Mutating a nanobody against a VRR-NUC domain-containing protein

The target is a VRR-NUC domain-containing protein: MKDKTDVKEKVNLKEKAVENKIKKWLKDKGYWFFKVHGSIFQPAGIPDILACVNGKFVAIEVKRTKGGVVSPLQKAQIQKIKENGGIAGVASTMDEFLEILKEGKLL

The starting nanobody, numbered sequentially along its chain, is: QVQLQESGGGLVQPGGSLRLSCAASGSISSITFRGWYRQAPGKQREPVAISLLPGLELYAEPVKGRFTISRDNAQNKVYLQMNSLKPEDTAVYYCWLVGLATSRESWGQGTQVTVSS

The two are predicted to dock like this:
Amino acid sequence: MKDKTDVKEKVNLKEKAVENKIKKWLKDKGYWFFKVHGSIFQPAGIPDILACVNGKFVAIEVKRTKGGVVSPLQKAQIQKIKENGGIAGVASTMDEFLEILKEGKLL
Amino acid sequence: QVQLQESGGGLVQPGGSLRLSCAASGSISSITFRGWYRQAPGKQREPVAISLLPGLELYAEPVKGRFTISRDNAQNKVYLQMNSLKPEDTAVYYCWLVGLATSRESWGQGTQVTVSS
Repeated sequence: MKDKTDVKEKVNLKEKAVENKIKKWLKDKGYWFFKVHGSIFQPAGIPDILACVNGKFVAIEVKRTKGGVVSPLQKAQIQKIKENGGIAGVASTMDEFLEILKEGKLL
Repeated sequence: QVQLQESGGGLVQPGGSLRLSCAASGSISSITFRGWYRQAPGKQREPVAISLLPGLELYAEPVKGRFTISRDNAQNKVYLQMNSLKPEDTAVYYCWLVGLATSRESWGQGTQVTVSS
């Protein structure tokens, strides 16, 4: 019980820390962003951080670890966003987030 | 700069319907985020419905299945169809969008919706 709780709390803190770094970067650059919270019903698989960067829709799902499970619905929504001219991906680190933007030619 | 003007609010009985309309002046691209927020007395302003892309809409949990957001890019309008209204939906409703190139929010002045017997 205690060990499971400690591990879950550390995982949550790491994911939140990466999320906070992404939000800070967006804020410091003056980009609008929206963090989807539990009070918002969303289509299944929508990434949690939504932003507008240089006129493009950017959507980032933050995962605790590299290779974290990306559900089929998450993959489908990421692909739909890309097909509509947006930039989307999964990031477990700030560097992975920046690489997604670089590949989308936003860096 | 984009100016937003809401219309369509009013008094309606529980179970009734209203359609809010928001007219935008200025240039709007198809890639902007558009939506509706609401604020009840003594409460914080909260998102109600957000259109990210055509076919990609987010709704607040209390309004899912009852409200529908839609766009008309040709007329620079966004709509909120509100069905099966409840007293809990009573609030000032604000039109909202994020400008394409500036990443800046624009807000309307709000329209009152009152759901009461």

All structures, and all verdicts on whether binding improves, weakens or holds, are computed rather than measured.

The first mutant, with lysine in place of Leu53 in the binder's CDR2, shows a large loss of predicted affinity. Leu53 rests against the target's Phe57 and Asn84, whereas the mutant cannot be placed reliably on the target. A charged side chain is probably a poor substitute for a compact nonpolar one here. The starting design remains the current lead.

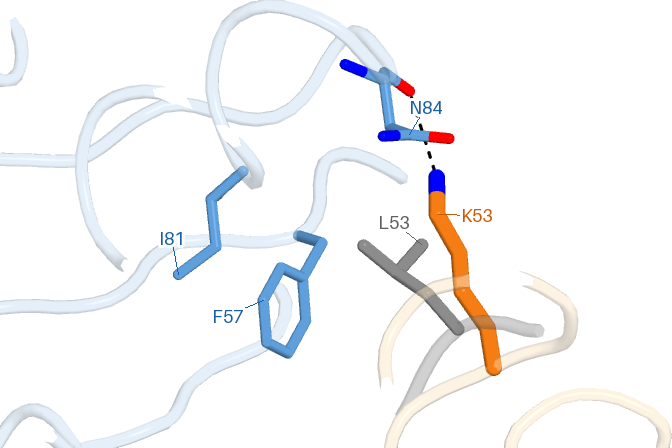
Lysine in place of Leu53, with the old side chain in gray, the new one in orange and target residues Phe57, Ile81 and Asn84 in blue. Each close-up shows one of several predicted models, with close polar atoms joined by dashes; some don't hold up in repeat predictions, and the text doesn't count them.

Serine in place of Leu58, also in CDR2, appears highly detrimental to predicted binding. The leucine lies against Gln42 and Ile46 in a target loop, and no dependable complex emerges without it. Serine is short and polar, so it likely leaves the nonpolar side chain of Ile46 uncovered.

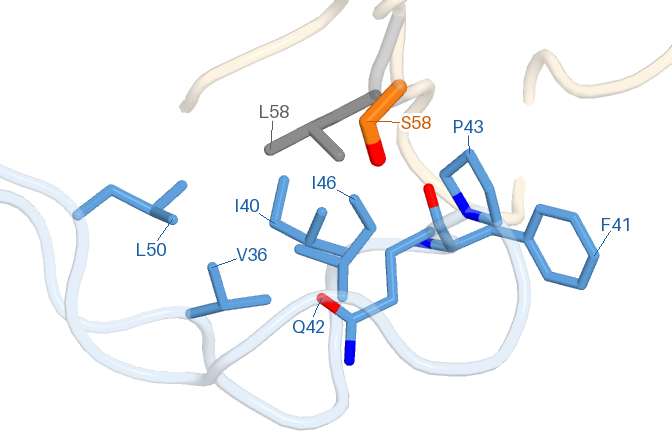
Serine in place of Leu58, overlaid on the lead's pose near target Phe41, Gln42 and Ile46.

In silico, valine in place of Ser103 in CDR3 should sharply lower affinity for the target. Ser103 touches the target's Tyr31 and hydrogen-bonds to the backbone of its Cys52. The mutant's contacts are uncertain, but valine has no hydroxyl and adds a branch, which may be hard to fit so close to the target's main chain.

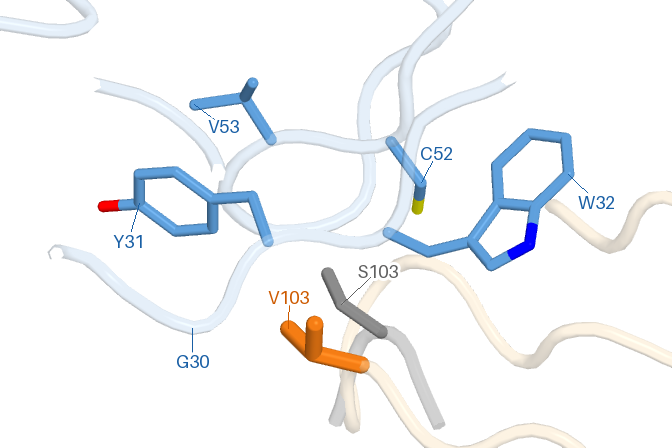
Valine in place of Ser103, overlaid on the lead's pose near target Tyr31, Trp32 and Cys52.

Consider lysine in place of Leu52 in CDR2. Relative to the current lead, predicted affinity is greatly lowered. Leu52 meets Leu50 and Phe57, hydrophobic residues on the target's strands, while the mutant finds no convincing fit. Burying lysine there would strip water from its charge, a plausible cause of the loss.

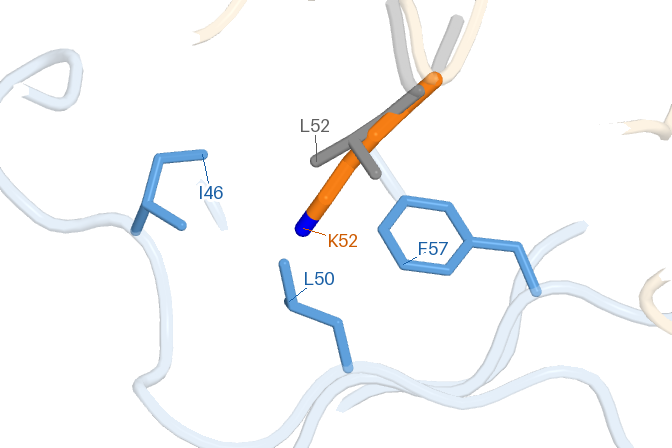
Lysine in place of Leu52, overlaid on the lead's pose near target Ile46, Leu50 and Phe57.

The mutant with proline in place of Phe33 in CDR1 and arginine in place of Tyr59 in CDR2 shows a gain in predicted affinity. Phe33 contacts the target's Trp32, Cys52 and Phe57; proline keeps Trp32 and Phe57. Position 59 only grazes target Ile40 and Phe41, before and after. Nearby, the binder's Ile31 now reaches Phe57, and its Leu53 trades Phe57 for target Lys80. A smaller, stiffer residue at 33 may let the loops settle differently, though neither mutation can be credited alone. Both are carried forward in the new lead.

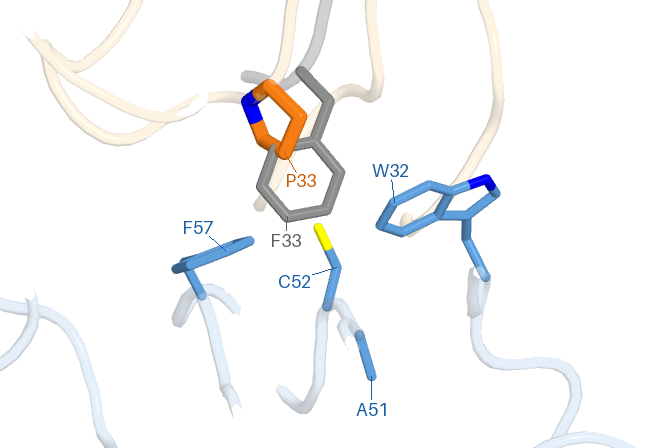
Proline in place of Phe33, with target Trp32, Cys52 and Phe57.

Tyrosine in place of Glu57 in CDR2 appears inconsequential for predicted binding. Either side chain merely brushes the target's Gln42 and Pro43, which may be why so different a chemistry matters so little. Elsewhere, the binder's Pro33 gains contact with target Cys52, and its Leu53 loses target Lys80. The current lead keeps Glu57.

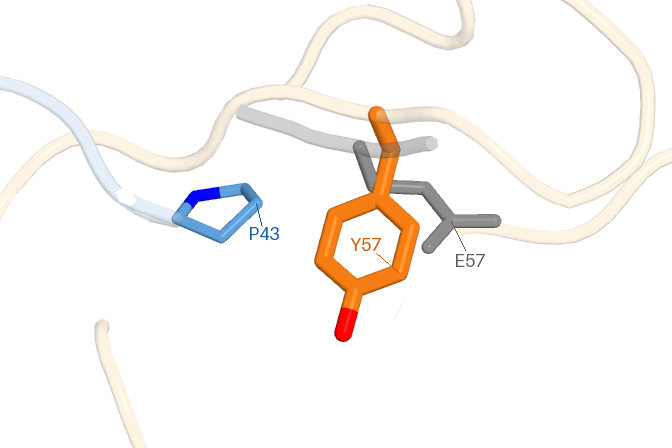
Tyrosine in place of Glu57, beside target Pro43.

In silico, threonine in place of Ser30 in CDR1, together with tyrosine in place of Leu52, should lower affinity substantially. Ser30 hardly reaches the target's Asn84, whereas Leu52 sits against its Leu50 and Phe57. No reliable arrangement is found for the mutant. The bulkier tyrosine may crowd that hydrophobic patch, although the threonine could also contribute.

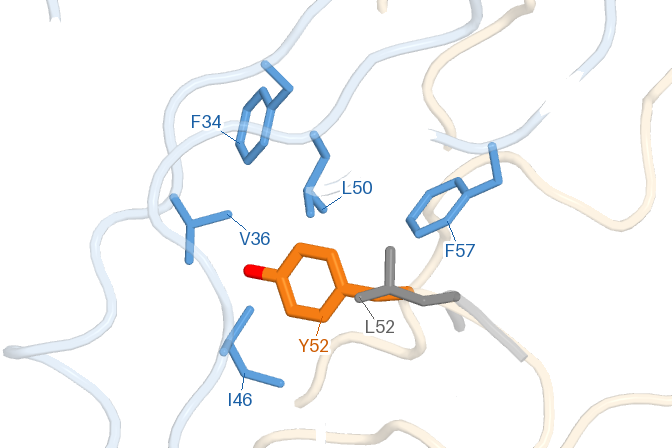
Tyrosine in place of Leu52, with target Phe34, Ile46, Leu50 and Phe57.

Consider glutamate in place of Ile31 in CDR1 and tyrosine in place of Leu56 in CDR2. Relative to the current lead, predicted affinity is raised. Position 31 gives up contact with the target's Phe57 and Asn84 for a salt bridge to its Lys56. Where Leu56 touched target Ile46, the tyrosine lies along a target helix, against Gln77, Lys80 and Ile81, and hydrogen-bonds to Gln77. A ring with a polar tip seems well suited to this partly polar surface, but either mutation could account for the gain.

Other contacts shift too. The binder's Thr32 meets target Gly55, and its Leu53 moves from target Lys80 to Phe57 and Gly86. The binder's Ile50 leaves target Phe34, and its Leu100 loses a backbone hydrogen bond to target Gly55. This double mutant becomes the current lead.

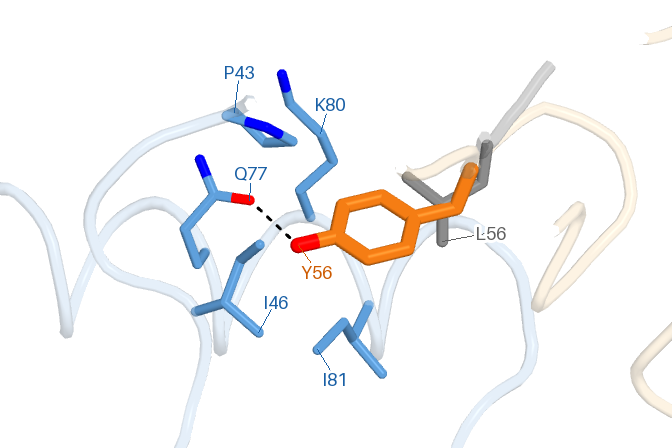
Tyrosine in place of Leu56, with the previous binder overlaid on the new pose near target Ile46, Gln77, Lys80 and Ile81.

The mutant with aspartate in place of Leu52 and serine in place of Leu53 shows a steep loss of predicted affinity. In the current lead both leucines touch the target's Phe57, and Leu53 also reaches its Ile81, Asn84 and Gly86. The mutant has no well-defined binding mode, probably because short polar side chains cannot replace this nonpolar cover.

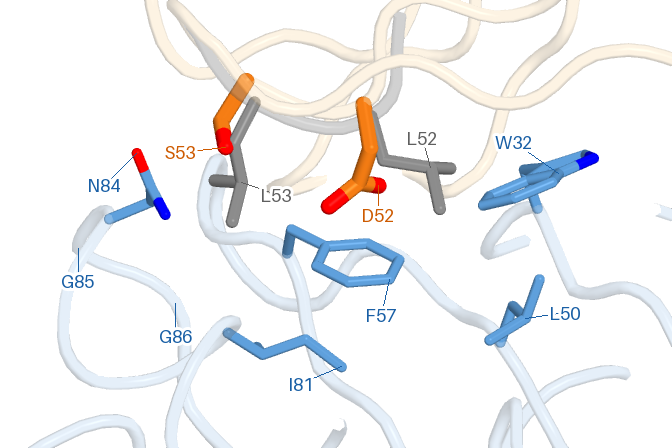
Aspartate in place of Leu52 and serine in place of Leu53, overlaid on the lead's pose near target Leu50, Phe57, Ile81 and Asn84.

Methionine in place of Trp96 in CDR3 appears very harmful to modelled binding. Trp96 leans on the target's Trp32, and with methionine the binder's position becomes uncertain. Since methionine is also hydrophobic, the result suggests that the broad, rigid ring matters, either for meeting Trp32 or for supporting the binder's own loop.

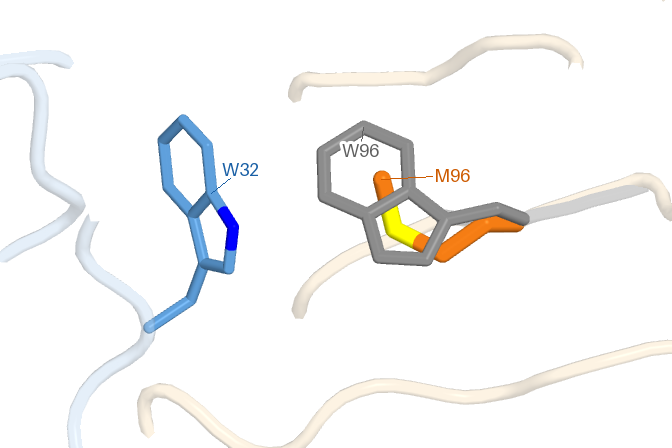
Methionine in place of Trp96, overlaid on the lead's pose beside target Trp32.

In silico, asparagine in place of Leu52 should markedly lower affinity. Leucine contacts the target's Phe57; no trustworthy contacts can be assigned to asparagine. The two side chains are similar in size and both uncharged, so this mutant points to polarity itself as the likely problem.

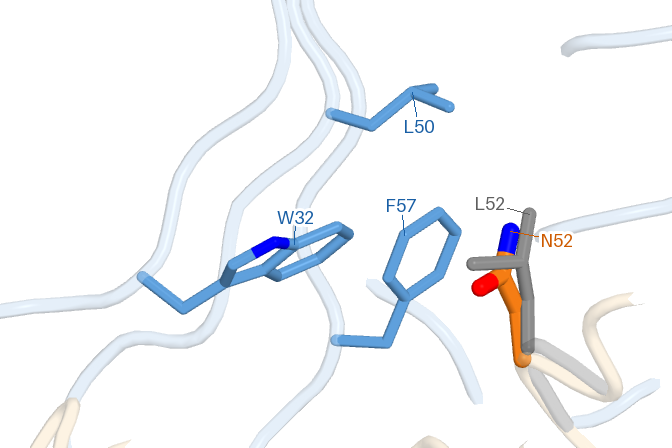
Asparagine in place of Leu52, overlaid on the lead's pose near target Trp32, Leu50 and Phe57.

Consider tryptophan in place of Tyr56 and glycine in place of Leu58. Predicted affinity falls far below that of the current lead, and the complex is left poorly defined. Tryptophan may not reproduce the tyrosine's fit on the target helix or its hydrogen bond to Gln77, while glycine removes the side chain that covers target Phe41 and Ile46. Given the earlier result with serine at 58, the glycine alone could explain the loss.

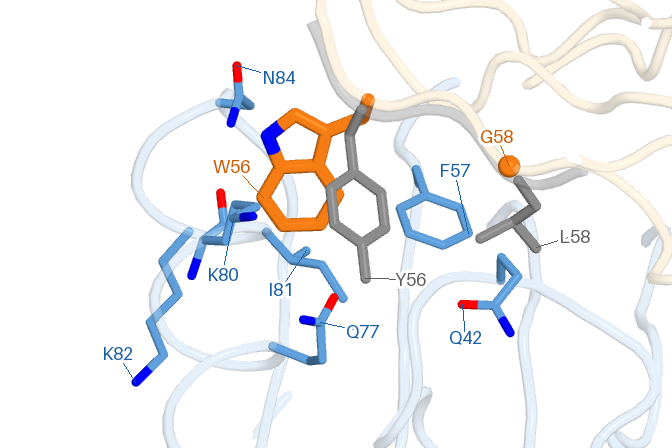
Tryptophan in place of Tyr56 and glycine in place of Leu58, overlaid on the lead's pose near target Gln42, Gln77, Lys80 and Ile81.

The CDR3 mutant with tyrosine in place of Leu100 and phenylalanine in place of Arg104 shows a large drop in predicted affinity. Leu100 rests on the target's Gly55, while Arg104 touches its Gly30 and hydrogen-bonds to the backbone of its Lys29. Phenylalanine's side chain cannot make such a bond, and either ring may fit poorly against the target's main chain. With no credible structure for the mutant, the cause stays open.

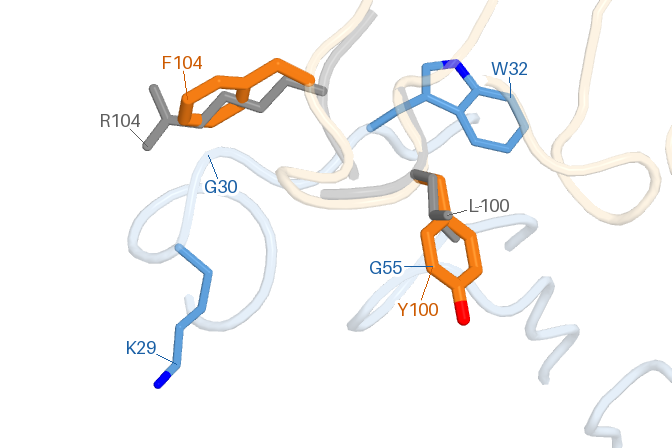
Tyrosine in place of Leu100 and phenylalanine in place of Arg104, overlaid on the lead's pose near target Lys29, Gly30 and Gly55.

Glycine in place of Thr32 in CDR1, combined with valine in place of Pro54 in CDR2, appears strongly detrimental to predicted binding. Thr32 contacts the target's Gly55, and Pro54 only skims its Asn84. These modest contacts do not readily explain why the mutant lacks a reliable fit. Adding a glycine and removing a proline may loosen both loops.

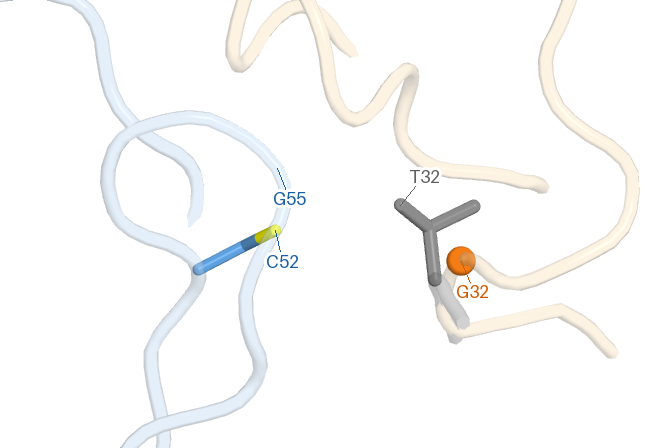
Glycine in place of Thr32, overlaid on the lead's pose near target Cys52 and Gly55.

In silico, leucine in place of Glu31 with aspartate in place of Ser103 should greatly reduce affinity. Leucine cannot keep the salt bridge to target Lys56. In the current lead, Ser103 nestles against the target's Tyr31, Cys52 and Val53, pairs backbone to backbone with its Trp32, and hydrogen-bonds to the backbone of its Asn54 and Gly55. The mutant's placement is unresolved, but a carboxylate would probably sit badly among backbone carbonyls. That agrees with the earlier valine result, without isolating the aspartate's share.

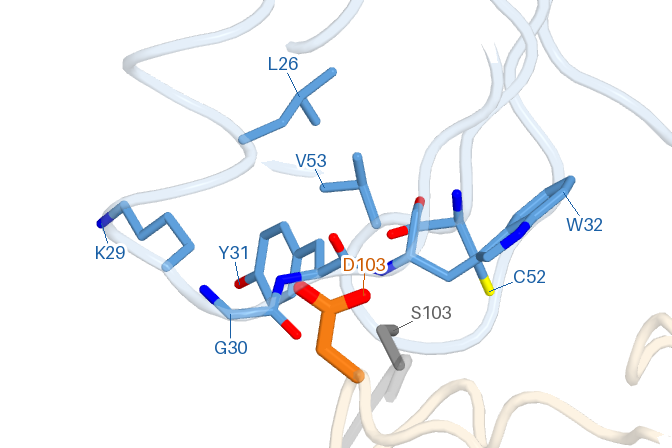
Aspartate in place of Ser103, overlaid on the lead's pose near target Tyr31, Trp32, Cys52 and Val53.

Consider alanine in place of the binder's Gly55 and aspartate in place of its Tyr56. Relative to the current lead, computed affinity is much lower, with no clear bound arrangement. The glycine scarcely touches target Asn84, but may permit a turn that alanine strains. Aspartate lacks the ring that spans target Gln77, Lys80 and Ile81. Either change could be responsible.

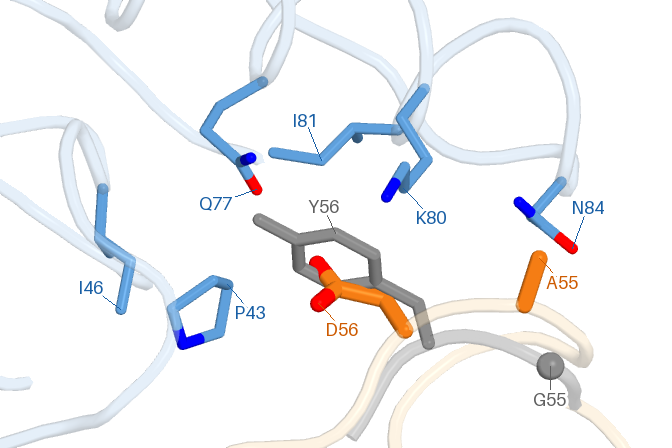
Alanine in place of Gly55 and aspartate in place of Tyr56, overlaid on the lead's pose near target Gln77, Lys80, Ile81 and Asn84.

The mutant with glycine in place of Pro33 shows a heavy loss of predicted affinity. Proline sits against the target's Trp32, and the glycine version cannot be positioned with confidence. As phenylalanine and proline both support a modelled complex, this position seems to need a nonpolar side chain, a less flexible backbone than glycine gives, or both.

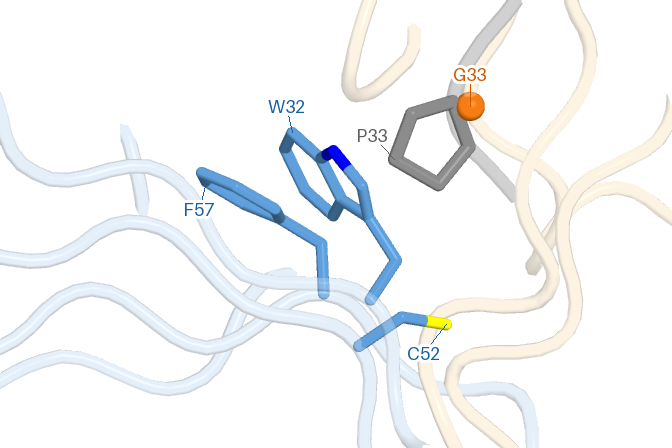
Glycine in place of Pro33, overlaid on the lead's pose near target Trp32, Cys52 and Phe57.

Glycine in place of Leu52, paired with asparagine in place of Leu100, appears severely damaging to predicted binding. The first removes the side chain that meets target Phe57, and the second puts a polar amide where leucine covers target Gly55. No dependable complex results. The loss fits the other replacements of Leu52, so it says little about position 100.

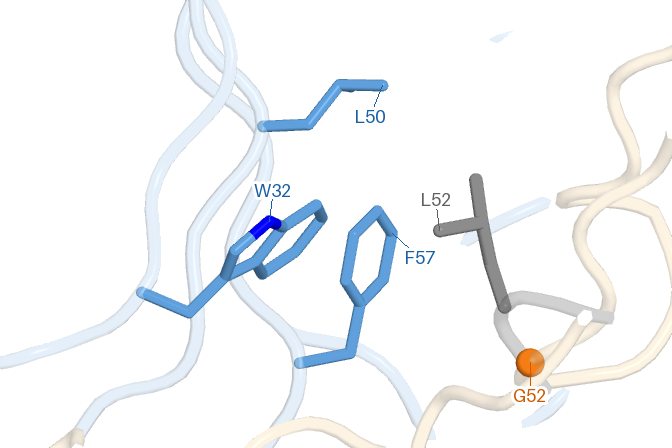
Glycine in place of Leu52, overlaid on the lead's pose near target Trp32, Leu50 and Phe57.

In silico, isoleucine in place of Glu105 in CDR3 should raise affinity for the target. In the current lead, Glu105 lies against target Trp32 without the hydrogen bond it makes in the starting design. Isoleucine keeps that contact, and its nonpolar surface is probably a better partner for the ring. The binder's Pro33 also gains target Cys52, and its Ile50 gains target Phe41. The improvement comes despite the loss of the salt bridge between binder Glu31 and target Lys56, and the mutation is kept.

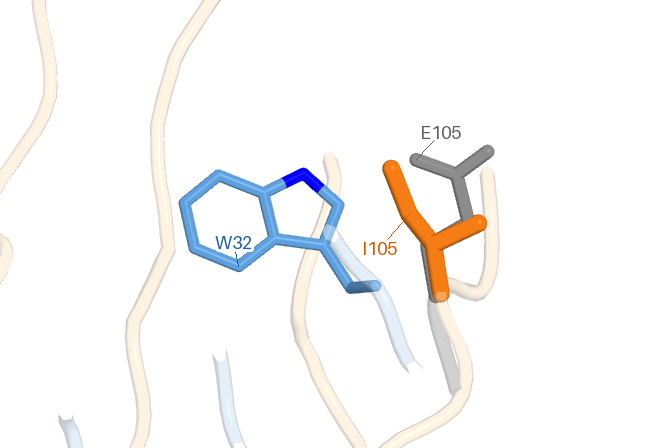
Isoleucine in place of Glu105, beside target Trp32.

This mutant is the best design overall. It carries Glu31, Pro33, Tyr56, Arg59 and Ile105, has a confidently modelled interface, and is predicted to bind far better than the starting nanobody.

Its sequence is: QVQLQESGGGLVQPGGSLRLSCAASGSISSETPRGWYRQAPGKQREPVAISLLPGYELRAEPVKGRFTISRDNAQNKVYLQMNSLKPEDTAVYYCWLVGLATSRISWGQGTQVTVSS

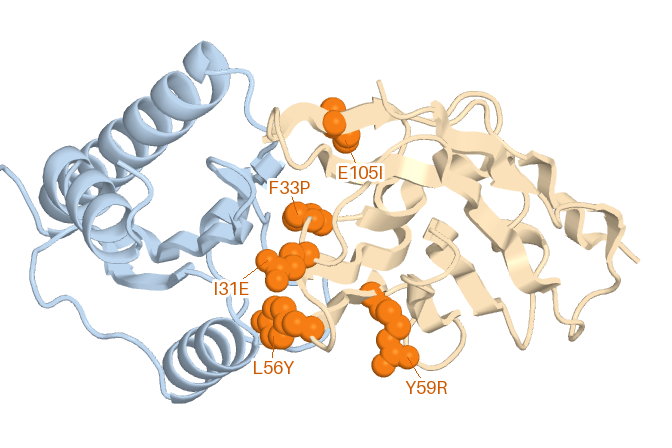
The final complex, with the target in pale blue, the binder in pale orange and the side chains that differ from the start as orange spheres.

The predictions favor a binder that covers the target's Trp32 and Phe57 with well-fitted nonpolar side chains. The binder's Pro33 and Leu52 reach both, its Trp96, Val98 and Ile105 gather on Trp32, and its Leu53 links Phe57 to the neighboring helix. They also favor leucine at binder position 58 against target Phe41 and Ile46, and a small hydrogen-bonding serine at 103 against the target's backbone. Tyrosine at binder position 56 appears to suit the helix around target Gln77, though its benefit is seen only alongside Glu31, as that of Pro33 is seen only alongside Arg59. The salt bridge from Glu31 seems dispensable, and tyrosine at the binder's peripheral position 57 brings no predicted gain.

On the binder, the predictions argue against charged or polar residues at 52, lysine at 53, a short side chain at 58, glycine at 33, methionine for the ring at 96, and added bulk at 103. Hydrophobicity alone is not enough: the favored design places it on the target's aromatic and aliphatic patches while keeping the hydrogen bonds to the target's backbone.